# A nanobody interface with inorganic diphosphatase, mutation by mutation

The target is inorganic diphosphatase.

Target sequence: MQEFTDAKTFLGKMVHIKIDRPKGSSHPKSPDLIYKVNYGYVPDVKAPDGDELDAYLLGVDKPVEEFVGVCIAVIHRTNDNDDKLIIVPEGKEYSDEEIRELTYFQEQYFKSEIIRK

Starting nanobody, numbered sequentially rather than by an antibody scheme: QVQLQESGGGLVQPGGSLRLSCAASGFTFSDSLMSWVRQAPGEGREWVSSIVGSRGYKYYADSVKGRFTIARDNVKNTLYLLMDSLKSDDTAVYYCAKSYSFTRGNVDADYWGQGTQVTVSS

Co-folded model of the target and the binder:
């Protein structure tokens, strides 16, 4: 069974992500949704919903196209199987409250838990 | 289907050099995280080096830094490990690995090659 990878397996590890929603960009189907942080996905990894495994990049103020950072947390949306990685520059730490604040622009519409290693 | 095939191992004297190759297919090579991982007799697997992303960020274990160089050829879909100044404790089976993540010191890759033996013997 290798249709997707469990997001929790990334906790504590260095992860390469591609950014398809750079900081400051708008959502293509919801132009009023502005990404307050860089947002993207882990290449070649599928989430349970059939789409790529998505990731937030915190702590990088410039819009970027890709990044290698540490997965410090997973946002587990409890109403579906759609997990999001929280990726930060190596050595950076964020509290659950800080993660919530930085991802609120999108996560406010979902119930979720923050999972740590 | 991800396929990885290592080559280039062999017997070499201390202080010598080797170049390992890993032919890769079945995924987008230029964007991938590729690693070399080695396993000495009676030991666990030890992360050696990783190269990641289109910009080719390179990472090395402290034990090989300055002696080994990871590189890749995105035209030939081939990963390389250039090993210089080889020591007896570099003797190991070297695996080419594809993963979605790594940890300094240890790595469990998602896909492994068959391995190529490197033996450094006086």
């Amino acid at each position: 069974m290798q249709e997707f990878t469990d997001a929790k397996t990334f906790l504590g590890k260095m992860v390469h992500i591609k950014i398809d929603r750079p900081k400051g960009s708008s959502h293509p189907k919801s132009p009023d949704l502005i990404y307050k942080v860089n947002y993207g996905y882990v290449p070649d990894v599928k989430a349970p919903d059939g789409d790529e495994l998505d990731a937030y990049l915190l702590g990088v103020d410039k819009p970027v196209e890709e990044f290698v950072g540490v997965c410090i947390a997973v946002i587990h949306r409890t109403n579906d199987n759609d997990d999001k990685l929280i990726i930060v520059p190596e050595g950076k730490e964020y509290s659950d409250e800080e993660i919530r604040e930085l991802t609120y622009f999108q996560e406010q519409y979902f119930k979720s838990e923050i999972i740590r290693k | 289907q991800v396929q990885l095939q290592e080559s280039g191992g062999g017997l070499v004297q201390p202080g010598g050099s080797l170049r390992l190759s890993c032919a890769a297919s079945g995924f987008t090579f230029s964007d991938s995280l590729m690693s070399w991982v080695r396993q000495a007799p009676g030991e666990g697997r030890e992360w050696v080096s990783s190269i990641v992303g289109s910009r080719g960020y390179k990472y090395y274990a402290d034990s090989v830094k300055g002696r080994f160089t990871i590189a890749r050829d995105n035209v030939k879909n081939t990963l390389y490990l250039l090993m210089d100044s080889l020591k007896s404790d570099d003797t190991a089976v070297y695996y080419c690995a594809k993963s979605y993540s790594f940890t300094r010191g240890n790595v469990d890759a998602d896909y492994w090659g068959q391995g190529t033996q490197v033996t450094v013997s006086s």

All structures and effects on binding described here are computational predictions, not measurements.

## CDR2 and CDR3 near target Val68, Lys13 and Asp44

Step 1 makes two mutations in the binder, V52A in CDR2 and T103S in CDR3. Val52 rests against target His16 and Val68, while Thr103 only grazes target Gly12 and Lys13. The predicted effect is strongly positive, and this becomes the best design so far.

Ala52 keeps the His16 contact, and Ser103 brushes Lys13. Elsewhere, binder Tyr57 meets Val68 and binder Asp108 reaches Lys13, while binder Tyr100 leaves target Asp44 and binder Arg104 loses its salt bridge to target Glu90. Smaller side chains may let the loops settle differently, though this step alone cannot divide the credit.

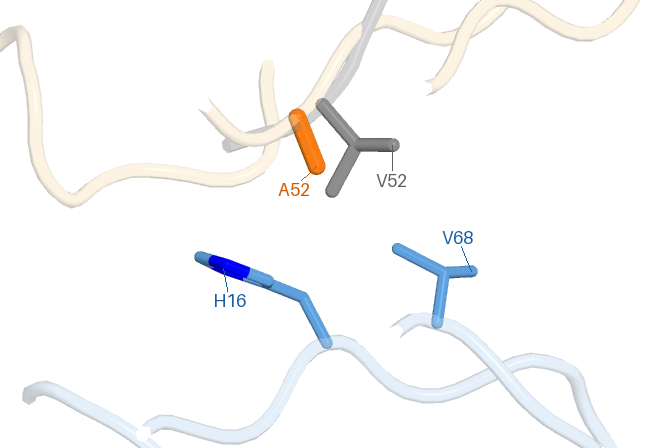
V52A beside target His16 and Val68, with the old side chain in gray, the new one in orange and target residues in blue. These views use one predicted model apiece and draw its polar contacts as dashes; the text goes by what most predictions agree on, which may be fewer bonds.

Step 2 adds D110T in CDR3, where Asp110 has no stable contact with the target. The mutation is predicted to stabilize the complex, so the best design so far now carries V52A, T103S and D110T.

Thr110 lies just within reach of target Asp44, which suggests a benefit from removing a negative charge near another one. Binder Tyr100 also gains a backbone-to-backbone hydrogen bond with target His16, and binder Ser101 shifts from target Lys13 to Val15. The gain may therefore come partly from how the whole loop sits.

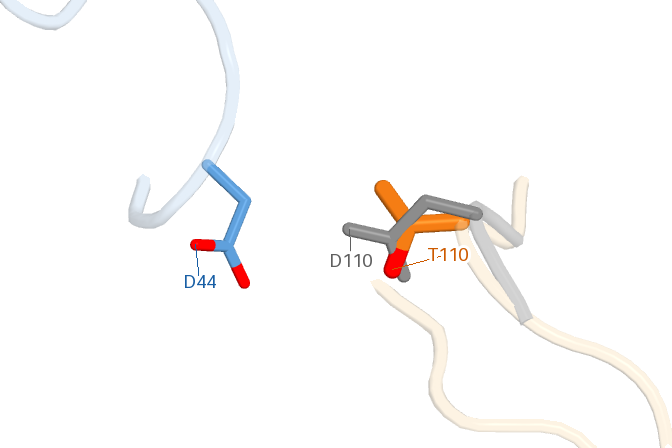
D110T near target Asp44, with the old binder laid onto the new pose.

Step 3 tries S103T, restoring the original threonine where Ser103 now leans on target Lys13. The predicted effect is neutral, and serine stays. Thr103 makes the same contact, and binder Tyr57 picks up target Phe67. Since the extra methyl group matters little here, V52A is the likelier source of the gain in step 1.

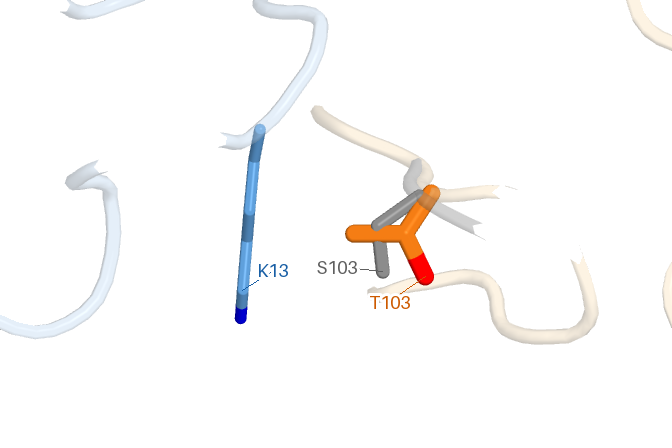
S103T next to target Lys13.

Step 4 pairs A52V with G105D in CDR3. In the best design so far, Ala52 only skims target Val68, and Gly105 has no lasting target contact. The pair comes out far behind in the prediction and is dropped.

Val52 again presses against target His16 and Val68, and Asp105 finds no steady partner, so the contacts do not explain the loss. Valine may crowd the interface, in keeping with step 1, or replacing a flexible glycine may strain CDR3.

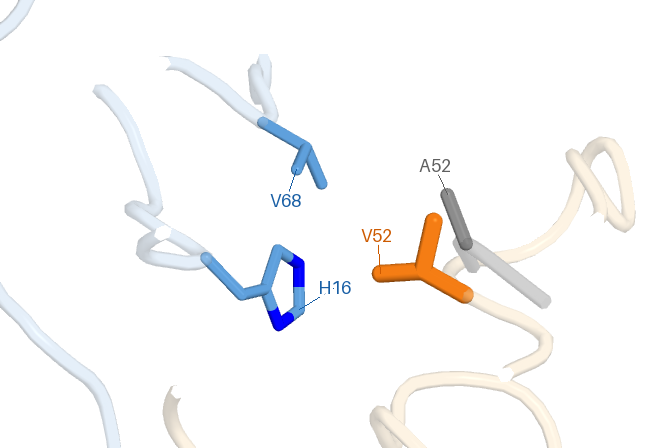
A52V with target His16 and Val68.

## The surface around target Met14

Step 5 makes F102S in CDR3. Phe102 lies against target Met14 and Val68, and its backbone forms a hydrogen bond with that of Met14. The mutation is predicted to impair binding severely and is not kept. The nanobody can no longer be placed reliably on the target. Serine could in principle make the same backbone bond, so the likely cause is the missing ring, which covers two hydrophobic side chains.

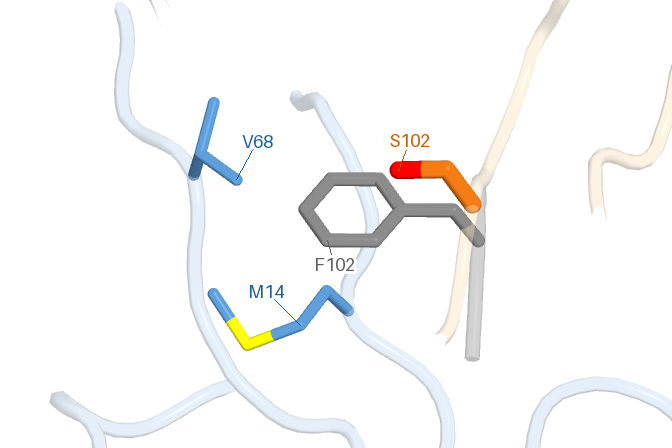
F102S with target Met14 and Val68.

Step 6 mutates both neighbors of that phenylalanine, with S101T and S103R. Ser101 sits against target Phe10 and Val15, and Ser103 against target Lys13. Together they are predicted to destabilize the complex greatly, and both serines stay.

Thr101 keeps Phe10 but trades Val15 for Lys13, while Arg103 makes no persistent contact. Binder Tyr100 gains target Thr5 but loses its backbone bond to target His16, and binder Leu33 also leaves His16. The larger residues seem to displace the loop, though either could be responsible.

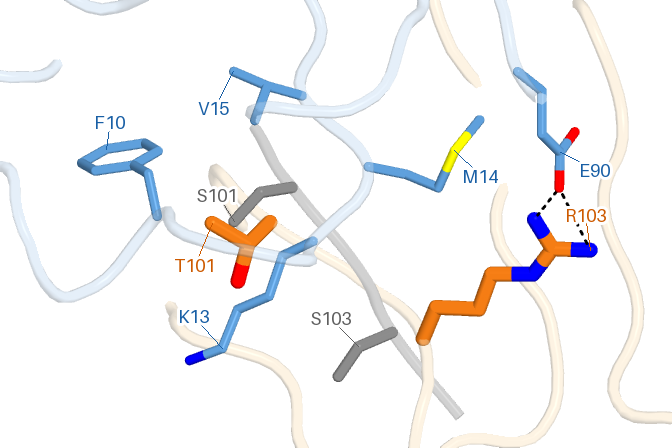
S101T and S103R among target Phe10, Lys13, Met14, Val15 and Glu90.

Step 7 introduces Y59V in CDR2, where Tyr59 touches target Met14 and Val68. The predicted effect is negative, so tyrosine is retained. Val59 has no steady hold on the target. Binder Ser54 gains some packing against target Glu66, while binder Ser103 loses target Lys13. Valine is probably too short to reach the hydrophobic patch that the tyrosine shares with binder Phe102.

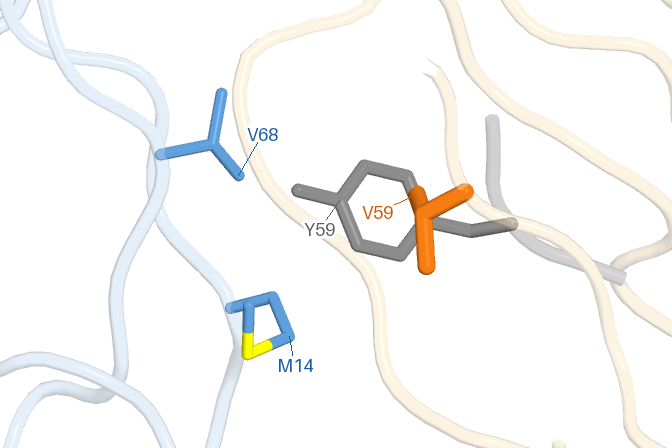
Y59V alongside target Met14 and Val68.

## The loops facing target Val15, His16, Lys18 and Glu66

Step 8 combines D31Y and L33F in CDR1. Asp31 forms a salt bridge with target Lys18, and Leu33 rests on target His16. This design falls far behind in the prediction and is set aside.

Tyr31 makes only glancing contact with His16 and Lys18. Phe33 keeps His16 and extends to target Val68, which binder Phe102 no longer touches. The lost charge pair, the bulk of tyrosine and competition for Val68 are all plausible causes.

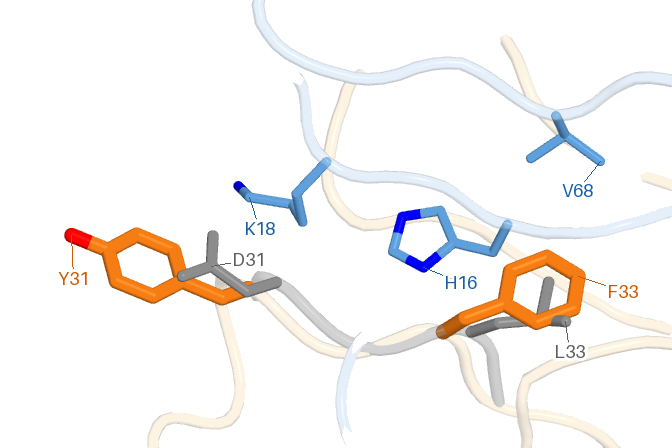
D31Y and L33F with target His16, Lys18 and Val68.

Step 9 makes S101T alone, at the serine that nestles against target Phe10 and Val15. It is predicted to impair binding and is discarded. As in step 6, Thr101 touches Phe10 and target Lys13, and target His16 loses both its contact with binder Leu33 and its backbone bond with binder Tyr100. One added methyl group is enough to cause this rearrangement, which suggests a tight space. The larger loss in step 6 hints that S103R adds a cost there.

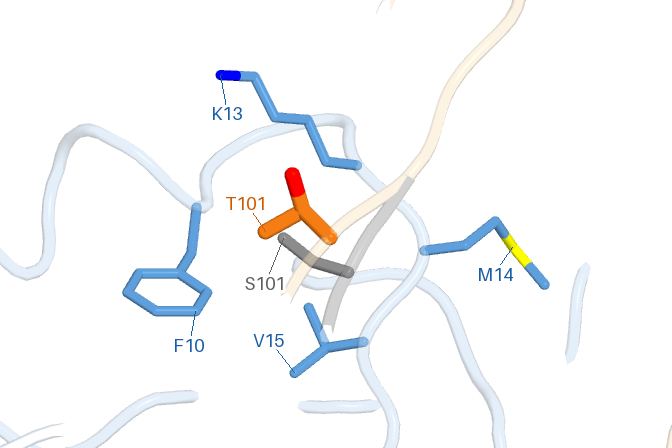
S101T among target Phe10, Lys13, Met14 and Val15.

Step 10 couples D31N with L33F, again replacing the aspartate paired with target Lys18 and the leucine on target His16. Predicted binding is about unchanged, and the best design so far stands.

Asn31 only brushes His16 and Lys18, while Phe33 spans His16 and target Val68. Binder Phe102 loses Val68, and binder Ser103 loses target Lys13. This design differs from that of step 8 only at position 31, so tyrosine appears to be the problem there. The salt bridge looks dispensable, at least when Phe33 is present.

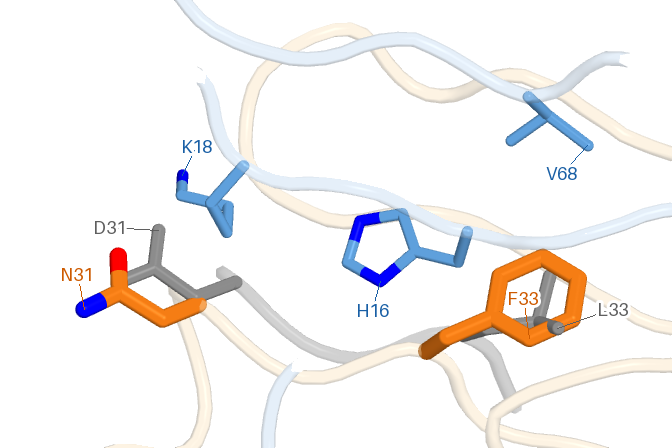
D31N and L33F beside target His16, Lys18 and Val68.

Step 11 tests G53S in CDR2, where Gly53 makes only faint contact with target Glu66. It comes out level in the prediction and is not adopted. Ser53 forms a hydrogen bond with Glu66, and binder Tyr57 gains target Phe67. A new hydrogen bond need not bring a net gain, perhaps because both partners must give up bonds to water to form it.

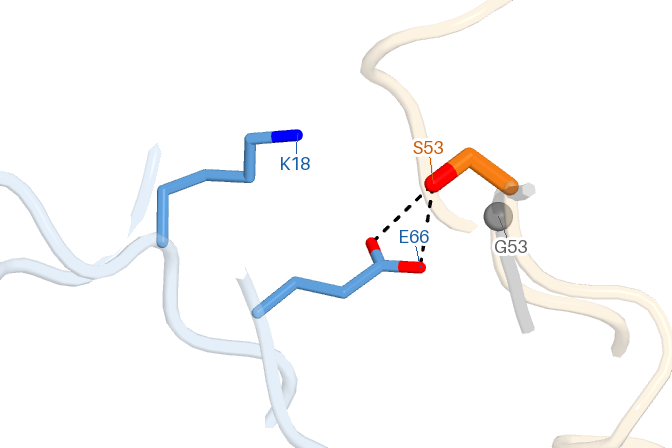
G53S near target Lys18 and Glu66.

Step 12 makes L33Q, replacing the leucine that lies on target His16. The predicted effect is strongly negative, and leucine remains.

Gln33 merely grazes target Met14 and His16, and the disturbance spreads to CDR3. Binder Tyr100 loses its backbone bond to His16, Ser101 slips from target Val15 to Lys13, and Phe102 leaves target Val68. Given that phenylalanine is tolerated in step 10, position 33 probably needs a nonpolar surface against the histidine ring, which a polar amide supplies poorly.

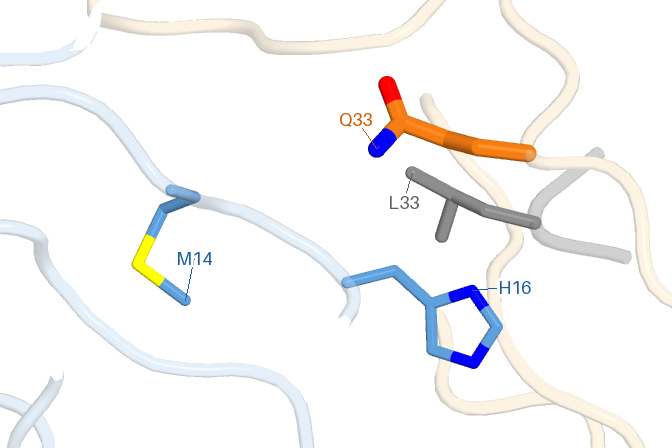
L33Q with target Met14 and His16.

Step 13 joins L33I to S54D in CDR2. Leu33 contacts target His16, and Ser54 has a backbone hydrogen bond with target Glu66. The pair is predicted to destabilize the complex and is not carried forward.

Ile33 still meets His16. Asp54 keeps the backbone bond and forms a salt bridge with target Lys18, but puts its negative charge close to Glu66. Binder Asp31 likewise approaches target Asp44. Backbone bonds appear from binder Asp31 to His16 and binder Arg55 to Glu66, yet CDR3 loses its backbone bond to His16 and its packing against target Val15 and Val68. Charge repulsion or the different branching of isoleucine may outweigh the gains.

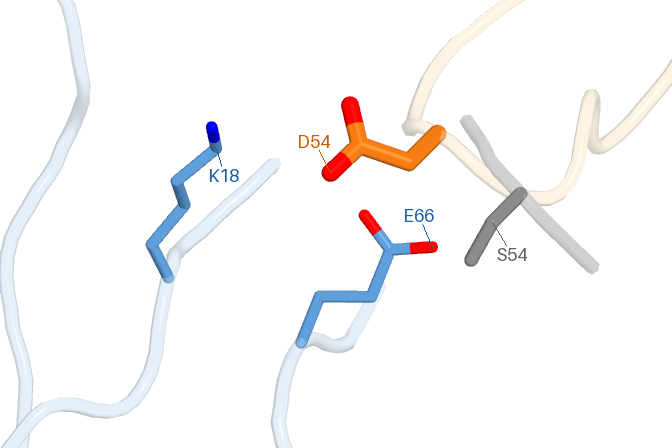
S54D with target Lys18 and Glu66.

Step 14 tries G53L at the glycine that skims target Glu66. The design comes out behind in the prediction, so glycine stays. Leu53 does lie against Glu66, but a hydrophobic side chain is a poor partner for a carboxylate. It may shield the charge from water without offering the hydrogen bond that the tolerated serine provides.

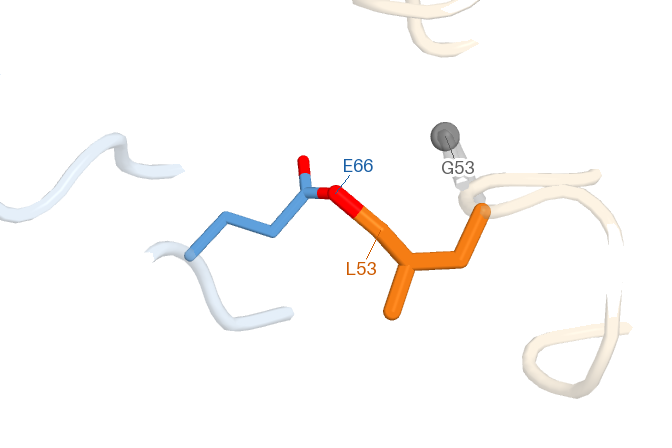
G53L next to target Glu66.

## From target Phe10 and Asp44 across to Glu66

Step 15 combines S54Y and S101L. Ser54 makes its backbone bond with target Glu66, and Ser101 fits against target Phe10 and Val15. The mutations are predicted to impair binding greatly, and neither is kept. No dependable arrangement of the complex emerges, so there are no new contacts to read. Crowding by Leu101 would agree with the threonine result in step 9, but Tyr54 may contribute too.

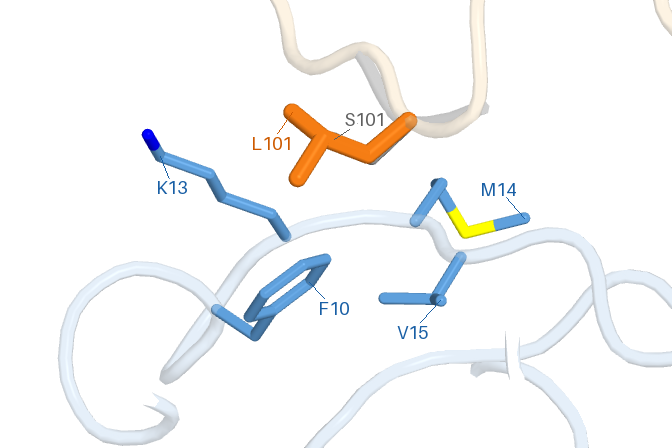
S101L among target Phe10, Lys13, Met14 and Val15.

Step 16 makes L33S and F102I. Leu33 covers target His16, while Phe102 covers target Met14 and Val68 and bonds to the Met14 backbone. The predicted effect is large and negative, and both are dropped. Again the position of the nanobody is uncertain. Putting a polar residue at 33 and removing the ring at 102 echo steps 12 and 5, but this pair cannot show whether isoleucine alone would serve at 102.

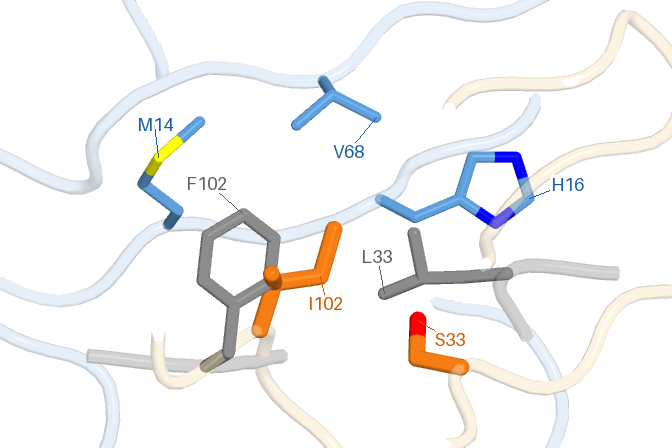
L33S and F102I with target Met14, His16 and Val68.

Step 17 introduces K98H at the base of CDR3, where Lys98 forms a salt bridge with target Asp44. The mutation is predicted to destabilize the complex severely, so lysine is retained.

His98 hardly reaches Asp44. Binder Leu33 and Tyr100 lose their holds on target His16, and binder Ser101 moves from target Val15 to Lys13. Histidine is shorter than lysine and mostly uncharged at neutral pH, so it probably cannot replace a charge pair that helps position the loop.

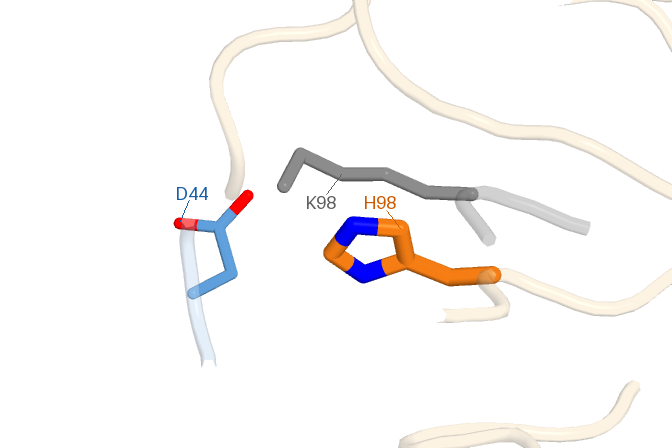
K98H beside target Asp44.

Step 18 pairs S54R with Y100V. Ser54 has the backbone bond to target Glu66. Tyr100 lies against target Phe10, Val42 and Val45 and bonds to the backbone of target His16. The predicted effect is roughly neutral, and the best design so far is unchanged.

Arg54 preserves the Glu66 bond. Val100 keeps Phe10 and Val45 and gains target Phe4, but gives up Val42 and the His16 bond, while binder Phe102 leaves target Val68. New contacts may compensate: binder Asp108 meets Phe4, binder Ser101 meets target Lys13, and binder Thr110 pairs its backbone with that of target Gln2. The separate effects of the two mutations are unknown.

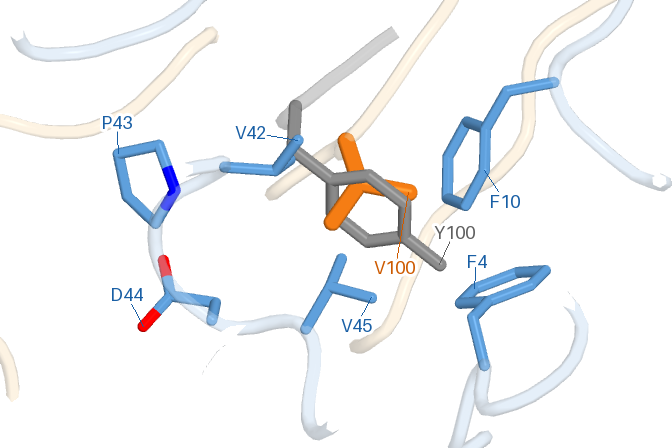
Y100V among target Phe4, Phe10, Val42, Pro43, Asp44 and Val45.

Step 19 makes S54Y alone, at the serine with the backbone bond to target Glu66. It comes out behind in the prediction and is not kept. Tyr54 loses that bond and only brushes Glu66. Since the long arginine preserves the bond, size alone is an unlikely explanation, and the rigid ring may be harder to accommodate. The loss is smaller than in step 15, which points to an added cost from S101L there.

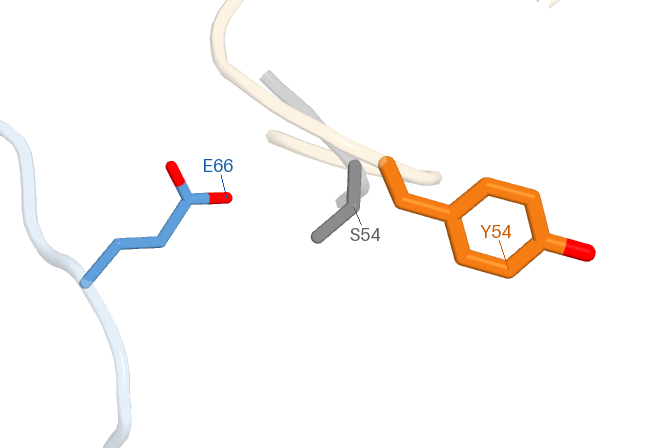
S54Y near target Glu66.

## The interface as a whole

The best design overall is the one from step 2, carrying V52A, T103S and D110T. It comes out far ahead of the starting nanobody in the prediction, and its interface is modelled with confidence.

Final sequence: QVQLQESGGGLVQPGGSLRLSCAASGFTFSDSLMSWVRQAPGEGREWVSSIAGSRGYKYYADSVKGRFTIARDNVKNTLYLLMDSLKSDDTAVYYCAKSYSFSRGNVDATYWGQGTQVTVSS

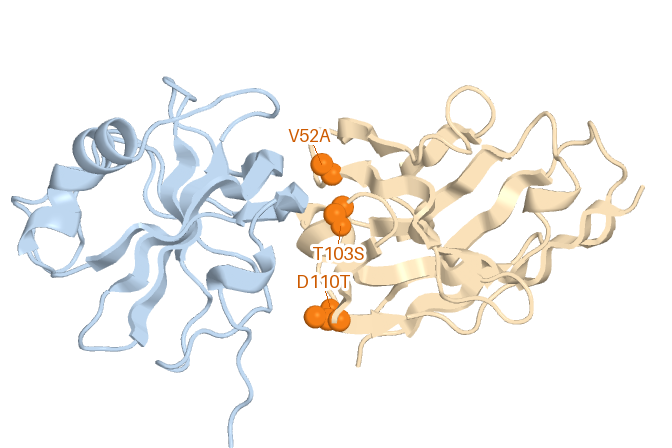
The whole final complex, with the target in pale blue, the binder in pale orange and the side chains that differ from the start as orange spheres.

The predictions favor a binder whose CDR3 pairs its backbone with target Met14 and His16 while nonpolar side chains cover the surrounding surface. That means aromatic rings at binder positions 102 and 59 over target Met14 and Val68, and a hydrophobic residue such as leucine at 33 against His16. Position 100 suits a side chain that can cover target Phe10 and Val45. Small residues are preferred where space seems limited: serine at 101, glycine or serine at 53, and probably alanine at 52.

Near target Asp44, the predictions favor lysine at binder position 98 and neutral threonine over aspartate at 110. Position 54 does best with a residue that keeps the backbone bond to target Glu66 without adding negative charge. Serine and threonine serve equally at 103, and the salt bridge from binder Asp31 appears replaceable. The changes to avoid are polar residues at 33, small replacements for the rings at 59 and 102, extra bulk at 101, leucine at 53, and tyrosine at 31 or 54.